Editing an antibody Fv against an NTF2 fold protein

The target is an NTF2 fold domain-containing protein from Anaerolineaceae.

Target sequence: MEKHIYDQICSQIHKKYPAVKNSKPEIKAQPNGDYLLIFGASQKTANGHSLSTILRVTADENGKIKKVSSSR

Starting Fv, numbered sequentially along each chain: VH: EVQLVESGGGLVQPGGSLRLSCAASGFTIYDYKMHWVRQAPGKGLEWVASITLFHSITSYADSVKGRFTISADTSKNTAYLQMNSLRAEDTAVYYCARFSPLYAGGTITVVLAYWGQGTLVTVSS VL: DIQMTQSPSSLSASVGDRVTITCRASQSIDDYLAWYQQKPGSAPSLLIYSASSLQSGVPSRFSGSRSGTDFTLTISSLQPEDFATYYCQQNYRGSRLTFGQGTKVEIK

The predicted pose of the binder on its target:
Amino acid sequence: MEKHIYDQICSQIHKKYPAVKNSKPEIKAQPNGDYLLIFGASQKTANGHSLSTILRVTADENGKIKKVSSSR
Amino acid sequence: EVQLVESGGGLVQPGGSLRLSCAASGFTIYDYKMHWVRQAPGKGLEWVASITLFHSITSYADSVKGRFTISADTSKNTAYLQMNSLRAEDTAVYYCARFSPLYAGGTITVVLAYWGQGTLVTVSS
Amino acid sequence: DIQMTQSPSSLSASVGDRVTITCRASQSIDDYLAWYQQKPGSAPSLLIYSASSLQSGVPSRFSGSRSGTDFTLTISSLQPEDFATYYCQQNYRGSRLTFGQGTKVEIK
Repeated sequence: MEKHIYDQICSQIHKKYPAVKNSKPEIKAQPNGDYLLIFGASQKTANGHSLSTILRVTADENGKIKKVSSSR
Repeated sequence: EVQLVESGGGLVQPGGSLRLSCAASGFTIYDYKMHWVRQAPGKGLEWVASITLFHSITSYADSVKGRFTISADTSKNTAYLQMNSLRAEDTAVYYCARFSPLYAGGTITVVLAYWGQGTLVTVSS
Repeated sequence: DIQMTQSPSSLSASVGDRVTITCRASQSIDDYLAWYQQKPGSAPSLLIYSASSLQSGVPSRFSGSRSGTDFTLTISSLQPEDFATYYCQQNYRGSRLTFGQGTKVEIK
């Protein structure tokens, strides 16, 4: 995946999911030729507890986002 | 102006090794996916290997997996193909190529818009 | 891998002829198909991307179309400089790149 495509995906995800706005995702190639981008973030709740968010974004070489899933 | 210049081709015996270079100018190879594509004499085009330096992802055709290694050096703006355990069927012109993002009808696609001149590898006993 | 079946393997034509070359994908690839021209002793050059979009500087006599998994390159009026070998290539989902076997267009 080329850098400008990666940057476009990050911009879309950061806008839609503010919780991961400062996350630079890890990227992994998938066997089918897609890419998995893994965004992570920790946030404090009003009660002072920490919450972790993991977003798994599947996209193709052309930057089409195909799937977004959350661990929470 | 985008340019790709391959070098390092030559005659080598079966089982031998050779390292190809692709010197890039007019762009930074870190930002782009770089490819090696080969063409046996009188035959069609065969993709060999790709690298994206930005996230250190490599991929290989099954015919070369375990024998060839694609790499690059950003300080020299150069991609490499290390070819080990060479076989007669590896005889080909080896092209270096780069993806280019192009826009069509509201979508982006990446295509091999830039190619080097090629370098000939001959594997013969 | 996605197989690209290109036909014919060669054809003979005269200057001014309409030439049609076809390429079939082994699965749906949407419009992620490119056409290349290669002259002897030269690297391939891009003609068409996204199935039907002309690359800058390519003459308008070249056109591409898609019907399902079938893709067509057409040269409306063959010129002397068009005698070359033509390849289709898919770039669907960043899958490993595959090319058609090539079509050699020769003078009749």

All structures here are computed, and every effect on binding is predicted from those modelled interfaces rather than measured.

1. What does heavy-chain Y32→G + F99→W do to the starting design? The edits remove a ring from CDR-H1 and enlarge one in CDR-H3. The starting Fv cannot be placed reliably on the target, so neither old residue has contacts to describe. The pair is predicted to be deleterious. The variant has no dependable placement either, and the starting sequence remains the working design.

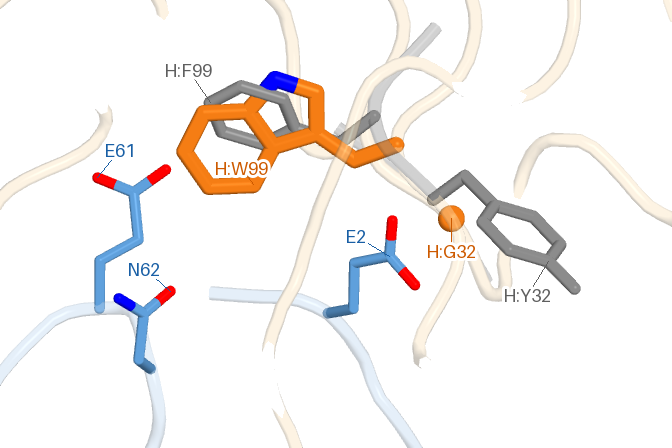
Heavy-chain Y32→G + F99→W is shown with target E2, E61 and N62, with old side chains gray, new ones orange and target residues blue. Dashes in these pictures mark polar contacts in a single prediction; the discussion ignores those that don't recur across predictions.

2. How does heavy-chain I57→V + light-chain Y32→T fare? Both edits shrink a side chain, one in CDR-H2 and the other in CDR-L1, at positions whose partners on the target are unknown. This variant is inferior by the score. Its position on the target is also uncertain, so contacts offer no explanation, and neither edit is kept.

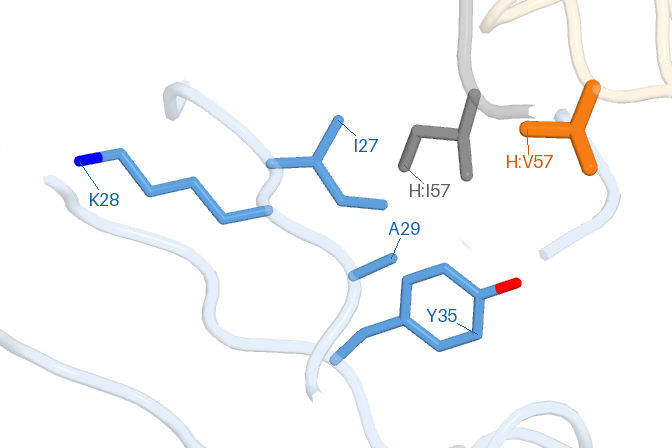
Heavy-chain I57→V appears with target I27, K28, A29 and Y35.

3. What follows from light-chain N91→L alone? A polar amide in CDR-L3, with no assignable contacts, becomes a hydrophobic side chain of similar size. The edit is expected to hurt. No trustworthy interface emerges to suggest why, and the working design stays as it is.

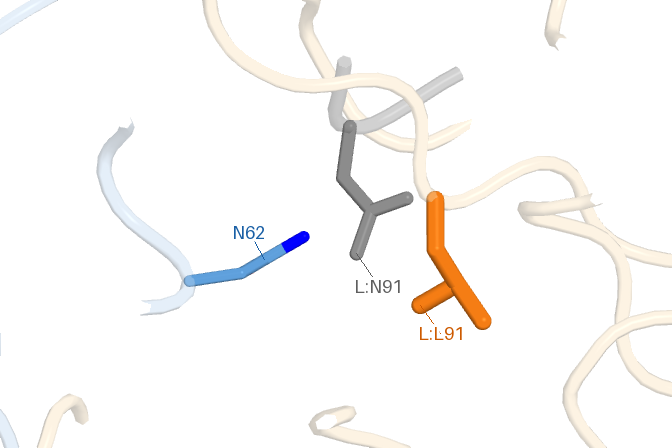
Light-chain N91→L is drawn with target N62.

4. What is the effect of heavy-chain F99→W + T109→N? Both positions lie in CDR-H3, and neither has an established partner on the target. Together the edits are predicted to be harmful, and they are dropped. The binding arrangement remains unresolved. Although F99→W also appears in variant 1, it has a companion edit each time, so its own effect is unknown.

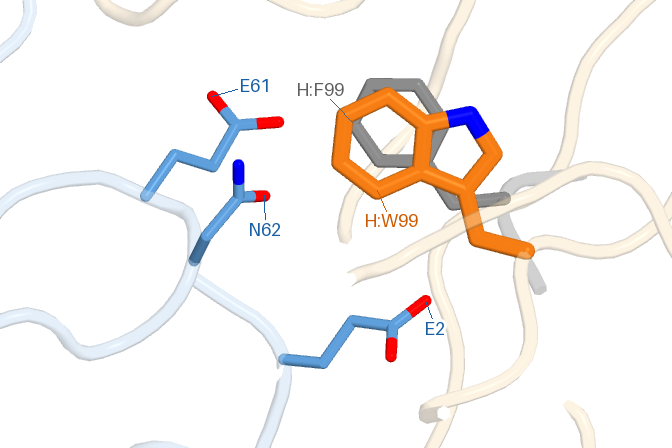
Heavy-chain F99→W is shown with target E2, E61 and N62.

5. What happens with heavy-chain I108→N + light-chain N91→L? CDR-H3 trades a hydrophobic residue for an amide while CDR-L3 does the reverse, again with no reliable earlier contacts. The variant is far superior by the score and becomes the working design. The Fv now has a well-defined placement: heavy-chain N108 rests against target I5 and hydrogen-bonds to target Q8, while the backbone of light-chain L91 hydrogen-bonds to target N62. An amide plausibly suits this partly polar helix surface better than isoleucine does. Since N91→L alone is predicted to hurt, the gain appears to need I108→N, either by itself or in partnership with the leucine.

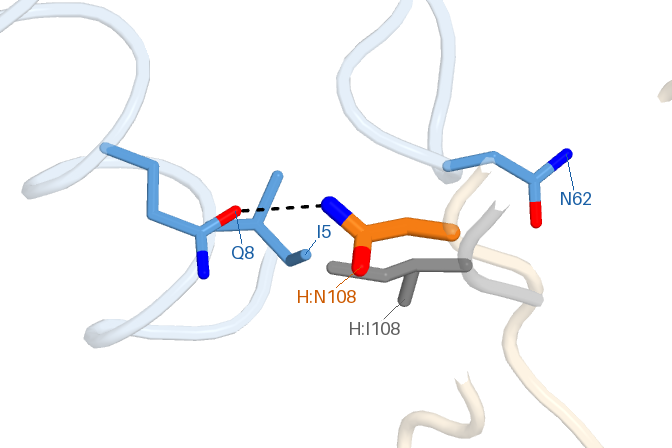
Heavy-chain I108→N appears with target I5, Q8 and N62.

6. How does the design respond to heavy-chain H55→F + V110→L? In CDR-H2, H55 hydrogen-bonds to the backbone of target M1 and lies against target M1, Y6 and I27. In CDR-H3, V110 touches target E61 and makes a backbone hydrogen bond to target N62. The pair is expected to reduce affinity sharply and is discarded. The Fv loses its clear placement. Phenylalanine cannot supply histidine's hydrogen bond, and leucine may crowd its site, but these possible causes cannot be separated.

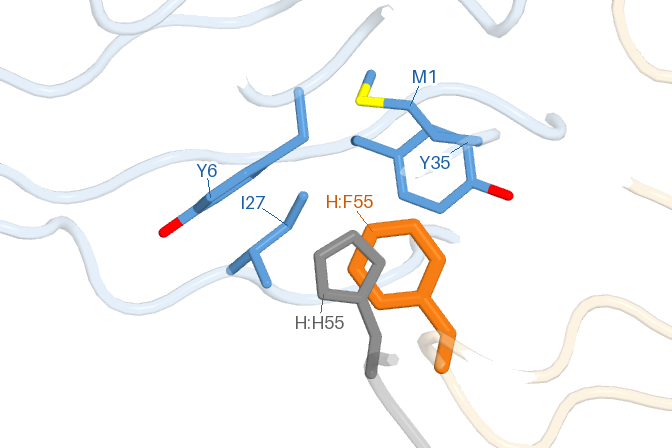
Heavy-chain H55→F is drawn with target M1, Y6, I27 and Y35.

7. What comes of heavy-chain F99→K + N108→M? F99 sits against target E61, and N108 engages target I5 and Q8. The combination is predicted to be deleterious and is not kept. K99 only grazes target E2 and E61, forming no salt bridge, while M108 touches target Q8 and G63 without a hydrogen bond. Nearby, CDR-H1 gains contacts with target K3 and H4, but heavy-chain Y32, K33 and H55 lose their packing against target E2, E61 and Y6, respectively. The cost may come from the missing ring, the missing amide or this wider shift.

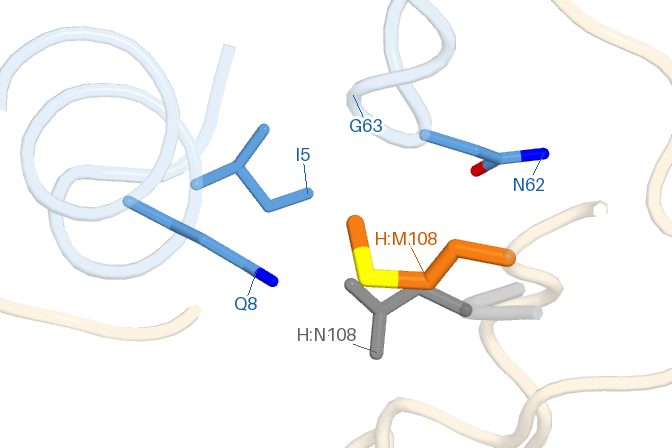
Heavy-chain N108→M is shown with target I5, Q8, N62 and G63.

8. What does heavy-chain I57→V do by itself? I57 nestles against target A29 and Y35, both on strands, and valine is one carbon smaller. The edit is predicted to be very harmful, so the working design keeps isoleucine. The variant has no reliable binding arrangement. This particular interface may depend on isoleucine's reach toward the strands, though the contacts hardly explain so large an effect.

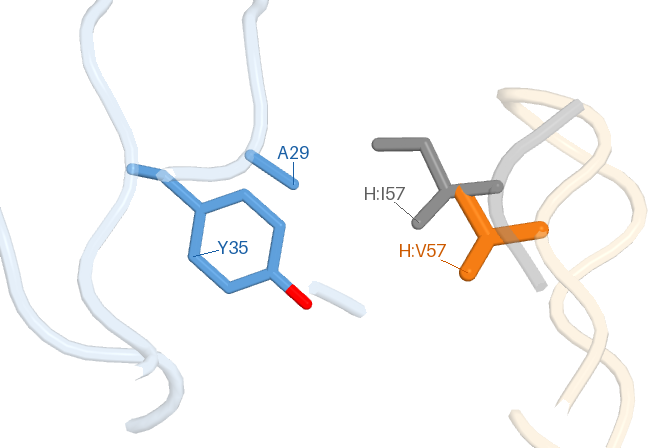
Heavy-chain I57→V appears with target A29 and Y35.

9. How does light-chain G94→E compare with the working design? This CDR-L3 glycine only brushes target E61. By the score, the variant is far inferior, and it is set aside. Its placement on the target becomes uncertain. Glutamate could bring a negative charge too close to target E61, or the loop may need a backbone shape that glycine adopts most easily.

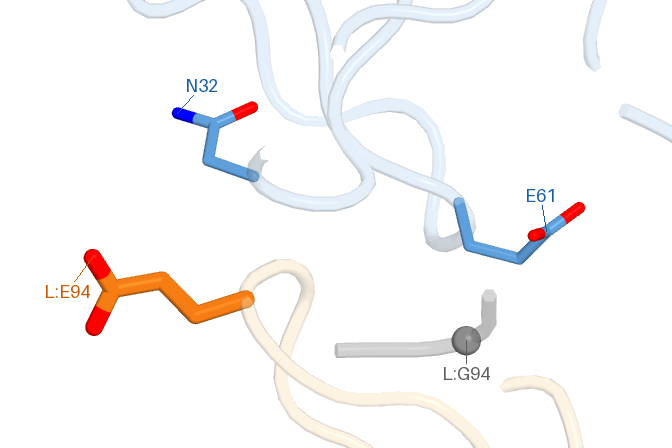
Light-chain G94→E is shown with target N32 and E61, with the variant laid onto the earlier design's pose.

10. What results from heavy-chain T109→A + light-chain L91→F + R93→D + G94→I? Heavy-chain T109 and light-chain G94 make glancing contact with target N62 and E61, respectively, and the light-chain L91 backbone bonds to target N62. Light-chain R93 lies against target N32, hydrogen-bonds to its backbone and forms a salt bridge with target D34, though it sits near the like charge of target K66. The set is expected to hurt greatly and is rejected. No dependable interface remains. Reversing the charge beside target D34 is a plausible cause, but any of the edits could contribute.

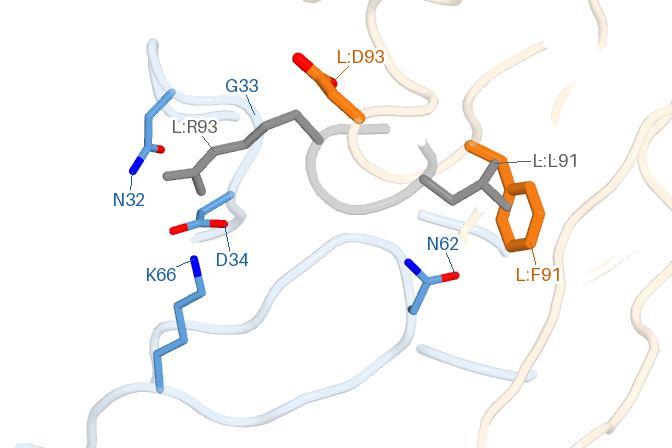
Light-chain L91→F + R93→D is drawn with target N32, G33, D34, N62 and K66.

11. What if the edit is heavy-chain D31→Y? In CDR-H1, D31 rests against target K3, and their backbones share a hydrogen bond. A large reduction in affinity is expected, so aspartate stays. The variant cannot be positioned with confidence. Tyrosine has the same backbone groups, but its bulk may disturb that close approach, and it gives up a negative charge beside a lysine.

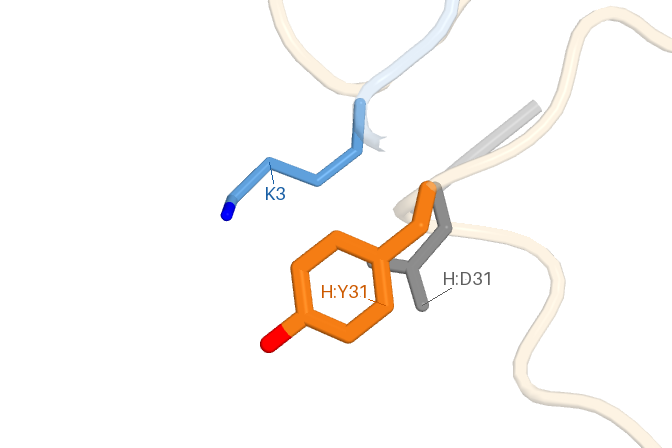
Heavy-chain D31→Y appears with target K3.

12. What does heavy-chain Y32→K change? The tyrosine lies against target E2, near the start of the target chain. This edit is predicted to be neutral, and the working design is unchanged. K32 keeps the packing and adds a salt bridge to target E2. The attraction may be offset by the cost of stripping water from both charges and holding a flexible lysine still.

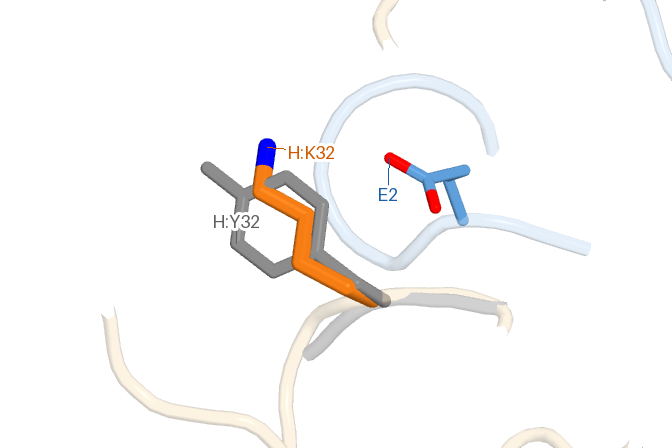
Heavy-chain Y32→K is shown with target E2.

13. How does heavy-chain N108→R + light-chain D31→S turn out? Heavy-chain N108 touches target I5 and hydrogen-bonds to target Q8, whereas light-chain D31, in CDR-L1, has no consistent partner. The pair is predicted to be beneficial, and both edits enter the working design. R108 preserves the asparagine's contacts and adds a hydrogen bond to the backbone of target N62, while heavy-chain I57 gains contact with target I27. Arginine's reach may explain the gain. S31 makes no lasting contact, but an indirect contribution cannot be excluded.

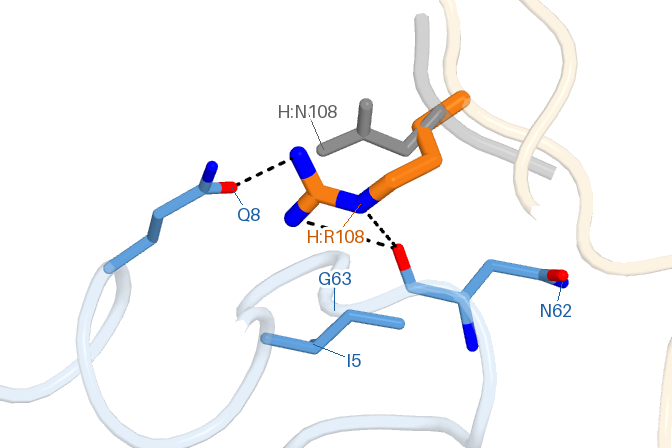
Heavy-chain N108→R is drawn with target I5, Q8, N62 and G63.

14. What is the consequence of light-chain L91→G? L91 hydrogen-bonds to target N62 through its backbone, and the edit removes its side chain. The change is predicted to be strongly deleterious, and leucine is retained. The Fv no longer settles into a clear position. Leucine may support the shape of CDR-L3 and so hold the bonding backbone in place, a job for which flexible glycine is poorly suited.

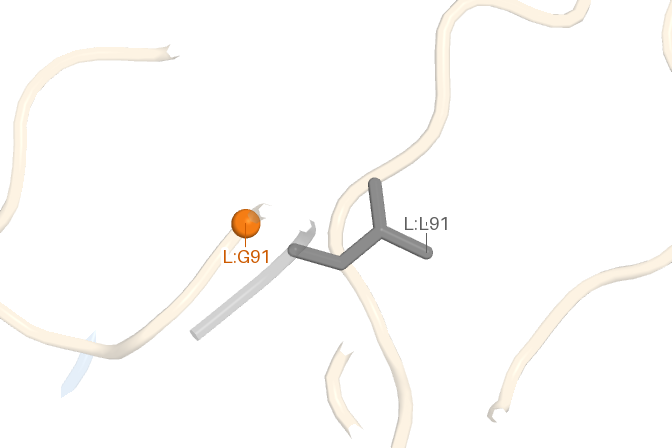
Light-chain L91→G is shown with the variant laid onto the earlier design's pose, with no target residue near enough to draw.

15. Where does heavy-chain Y32→H lead? The tyrosine still rests against target E2, and histidine offers a smaller ring containing nitrogen. The edit is expected to enhance affinity and is carried forward. H32 both touches and hydrogen-bonds to target E2, and heavy-chain F99 now reaches that glutamate too. Given the neutral prediction for lysine in variant 12, a compact ring with a well-placed hydrogen-bond donor seems more useful here than positive charge alone.

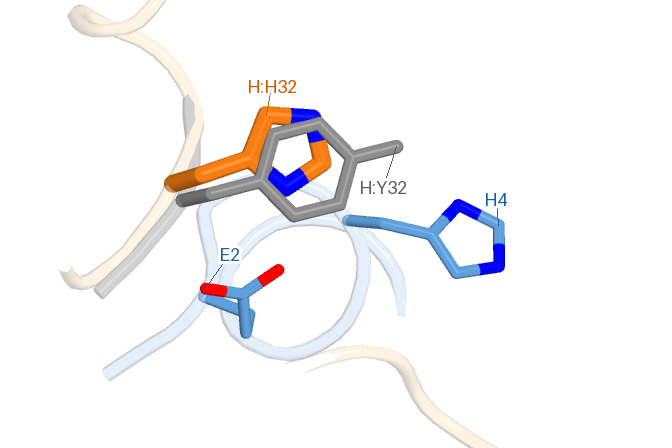
Heavy-chain Y32→H appears with target E2 and H4.

16. What do heavy-chain I57→V + L102→Y + R108→N + light-chain S95→N do together? Heavy-chain I57 touches target A29 and Y35, L102 has no steady partner, and R108 engages target I5, Q8 and N62. Light-chain S95 skims target G33 and E61. The set is predicted to be helpful, and all its edits join the working design. Light-chain N95 hydrogen-bonds to the backbone of target P31 and lies against target G33. In the heavy chain, V57 keeps only target A29, N108 keeps only the bond to target Q8, and Y102 finds no regular contact. Heavy-chain H55 picks up target Y35, P101 gains target E2 and I5, and K33 loses its packing against target E61. The new contacts may compensate for the shorter valine, which is predicted to be very harmful alone in variant 8, but no single edit can take the credit.

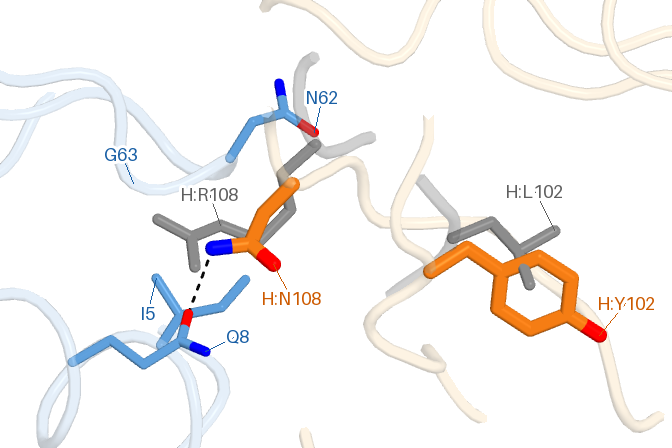
Heavy-chain L102→Y + R108→N is drawn with target I5, Q8, N62 and G63.

17. How does light-chain D30→E + G94→D fare? D30 forms a salt bridge with target K64, and G94 lightly touches target E61. The variant is far inferior by the score and is not adopted. E30 preserves the salt bridge, D94 grazes target G33 and E61, and heavy-chain T109 loses its hydrogen bond to target N62. The resemblance to variant 9 points toward the loss of glycine or an acid near target E61, although D30→E is not tested separately.

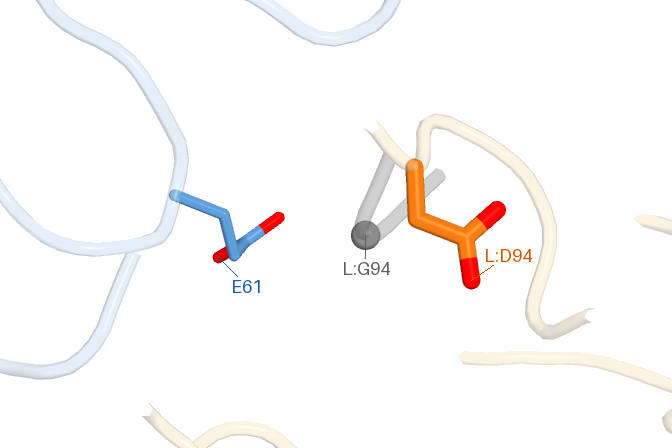
Light-chain G94→D is shown with target E61.

The best design overall is variant 16, which is far superior to the start by the score and has a confidently predicted interface. It carries heavy-chain Y32→H + I57→V + L102→Y + I108→N and light-chain D31→S + N91→L + S95→N.

Final sequence: VH: EVQLVESGGGLVQPGGSLRLSCAASGFTIYDHKMHWVRQAPGKGLEWVASITLFHSVTSYADSVKGRFTISADTSKNTAYLQMNSLRAEDTAVYYCARFSPYYAGGTNTVVLAYWGQGTLVTVSS VL: DIQMTQSPSSLSASVGDRVTITCRASQSIDSYLAWYQQKPGSAPSLLIYSASSLQSGVPSRFSGSRSGTDFTLTISSLQPEDFATYYCQQLYRGNRLTFGQGTKVEIK

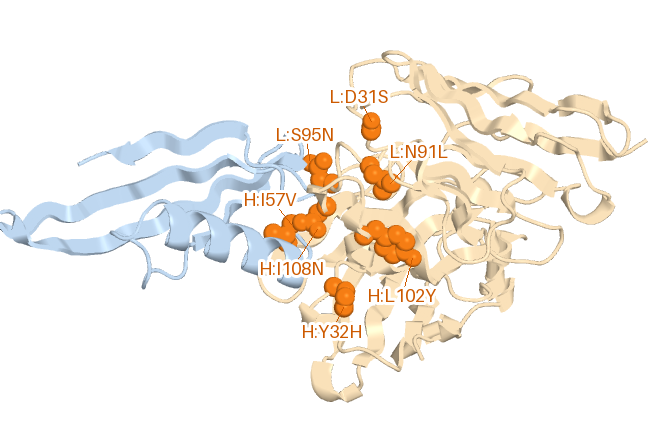
The whole final complex shows the target in pale blue and the binder in pale orange, with side chains that differ from the start as orange spheres.

What does this target want from a binder? At its N-terminus and adjoining helix, the predictions favor close packing combined with well-placed hydrogen bonds. Heavy-chain H32, K33, F99 and P101 surround target E2, with K33 also forming a salt bridge to target E61. Heavy-chain D31 and F54 meet target K3, and heavy-chain H55 bonds to the backbone of target M1. Heavy-chain position 108 is best served by a side chain that can hydrogen-bond to target Q8, such as asparagine or arginine. At heavy-chain 57, a branched hydrophobic residue covers target A29, with the acceptable size depending on the surrounding edits.

Around the target's loops, the predictions favor polar contacts. Target N62 is held by heavy-chain T109, light-chain Y32 and the backbones of heavy-chain V110 and light-chain L91. Light-chain R93 and N95 bond to the target backbone at N32 and P31, while light-chain D30 and Y92 pair with target K64 and K66.

The predictions argue most directly against tyrosine at heavy-chain 31, glycine at light-chain 91 and an acid in place of light-chain G94. Less directly, they discourage giving up the hydrogen bonds of heavy-chain H55 and light-chain R93. They also favor preserving residues that may shape a loop, even when those residues offer the target little more than their backbone.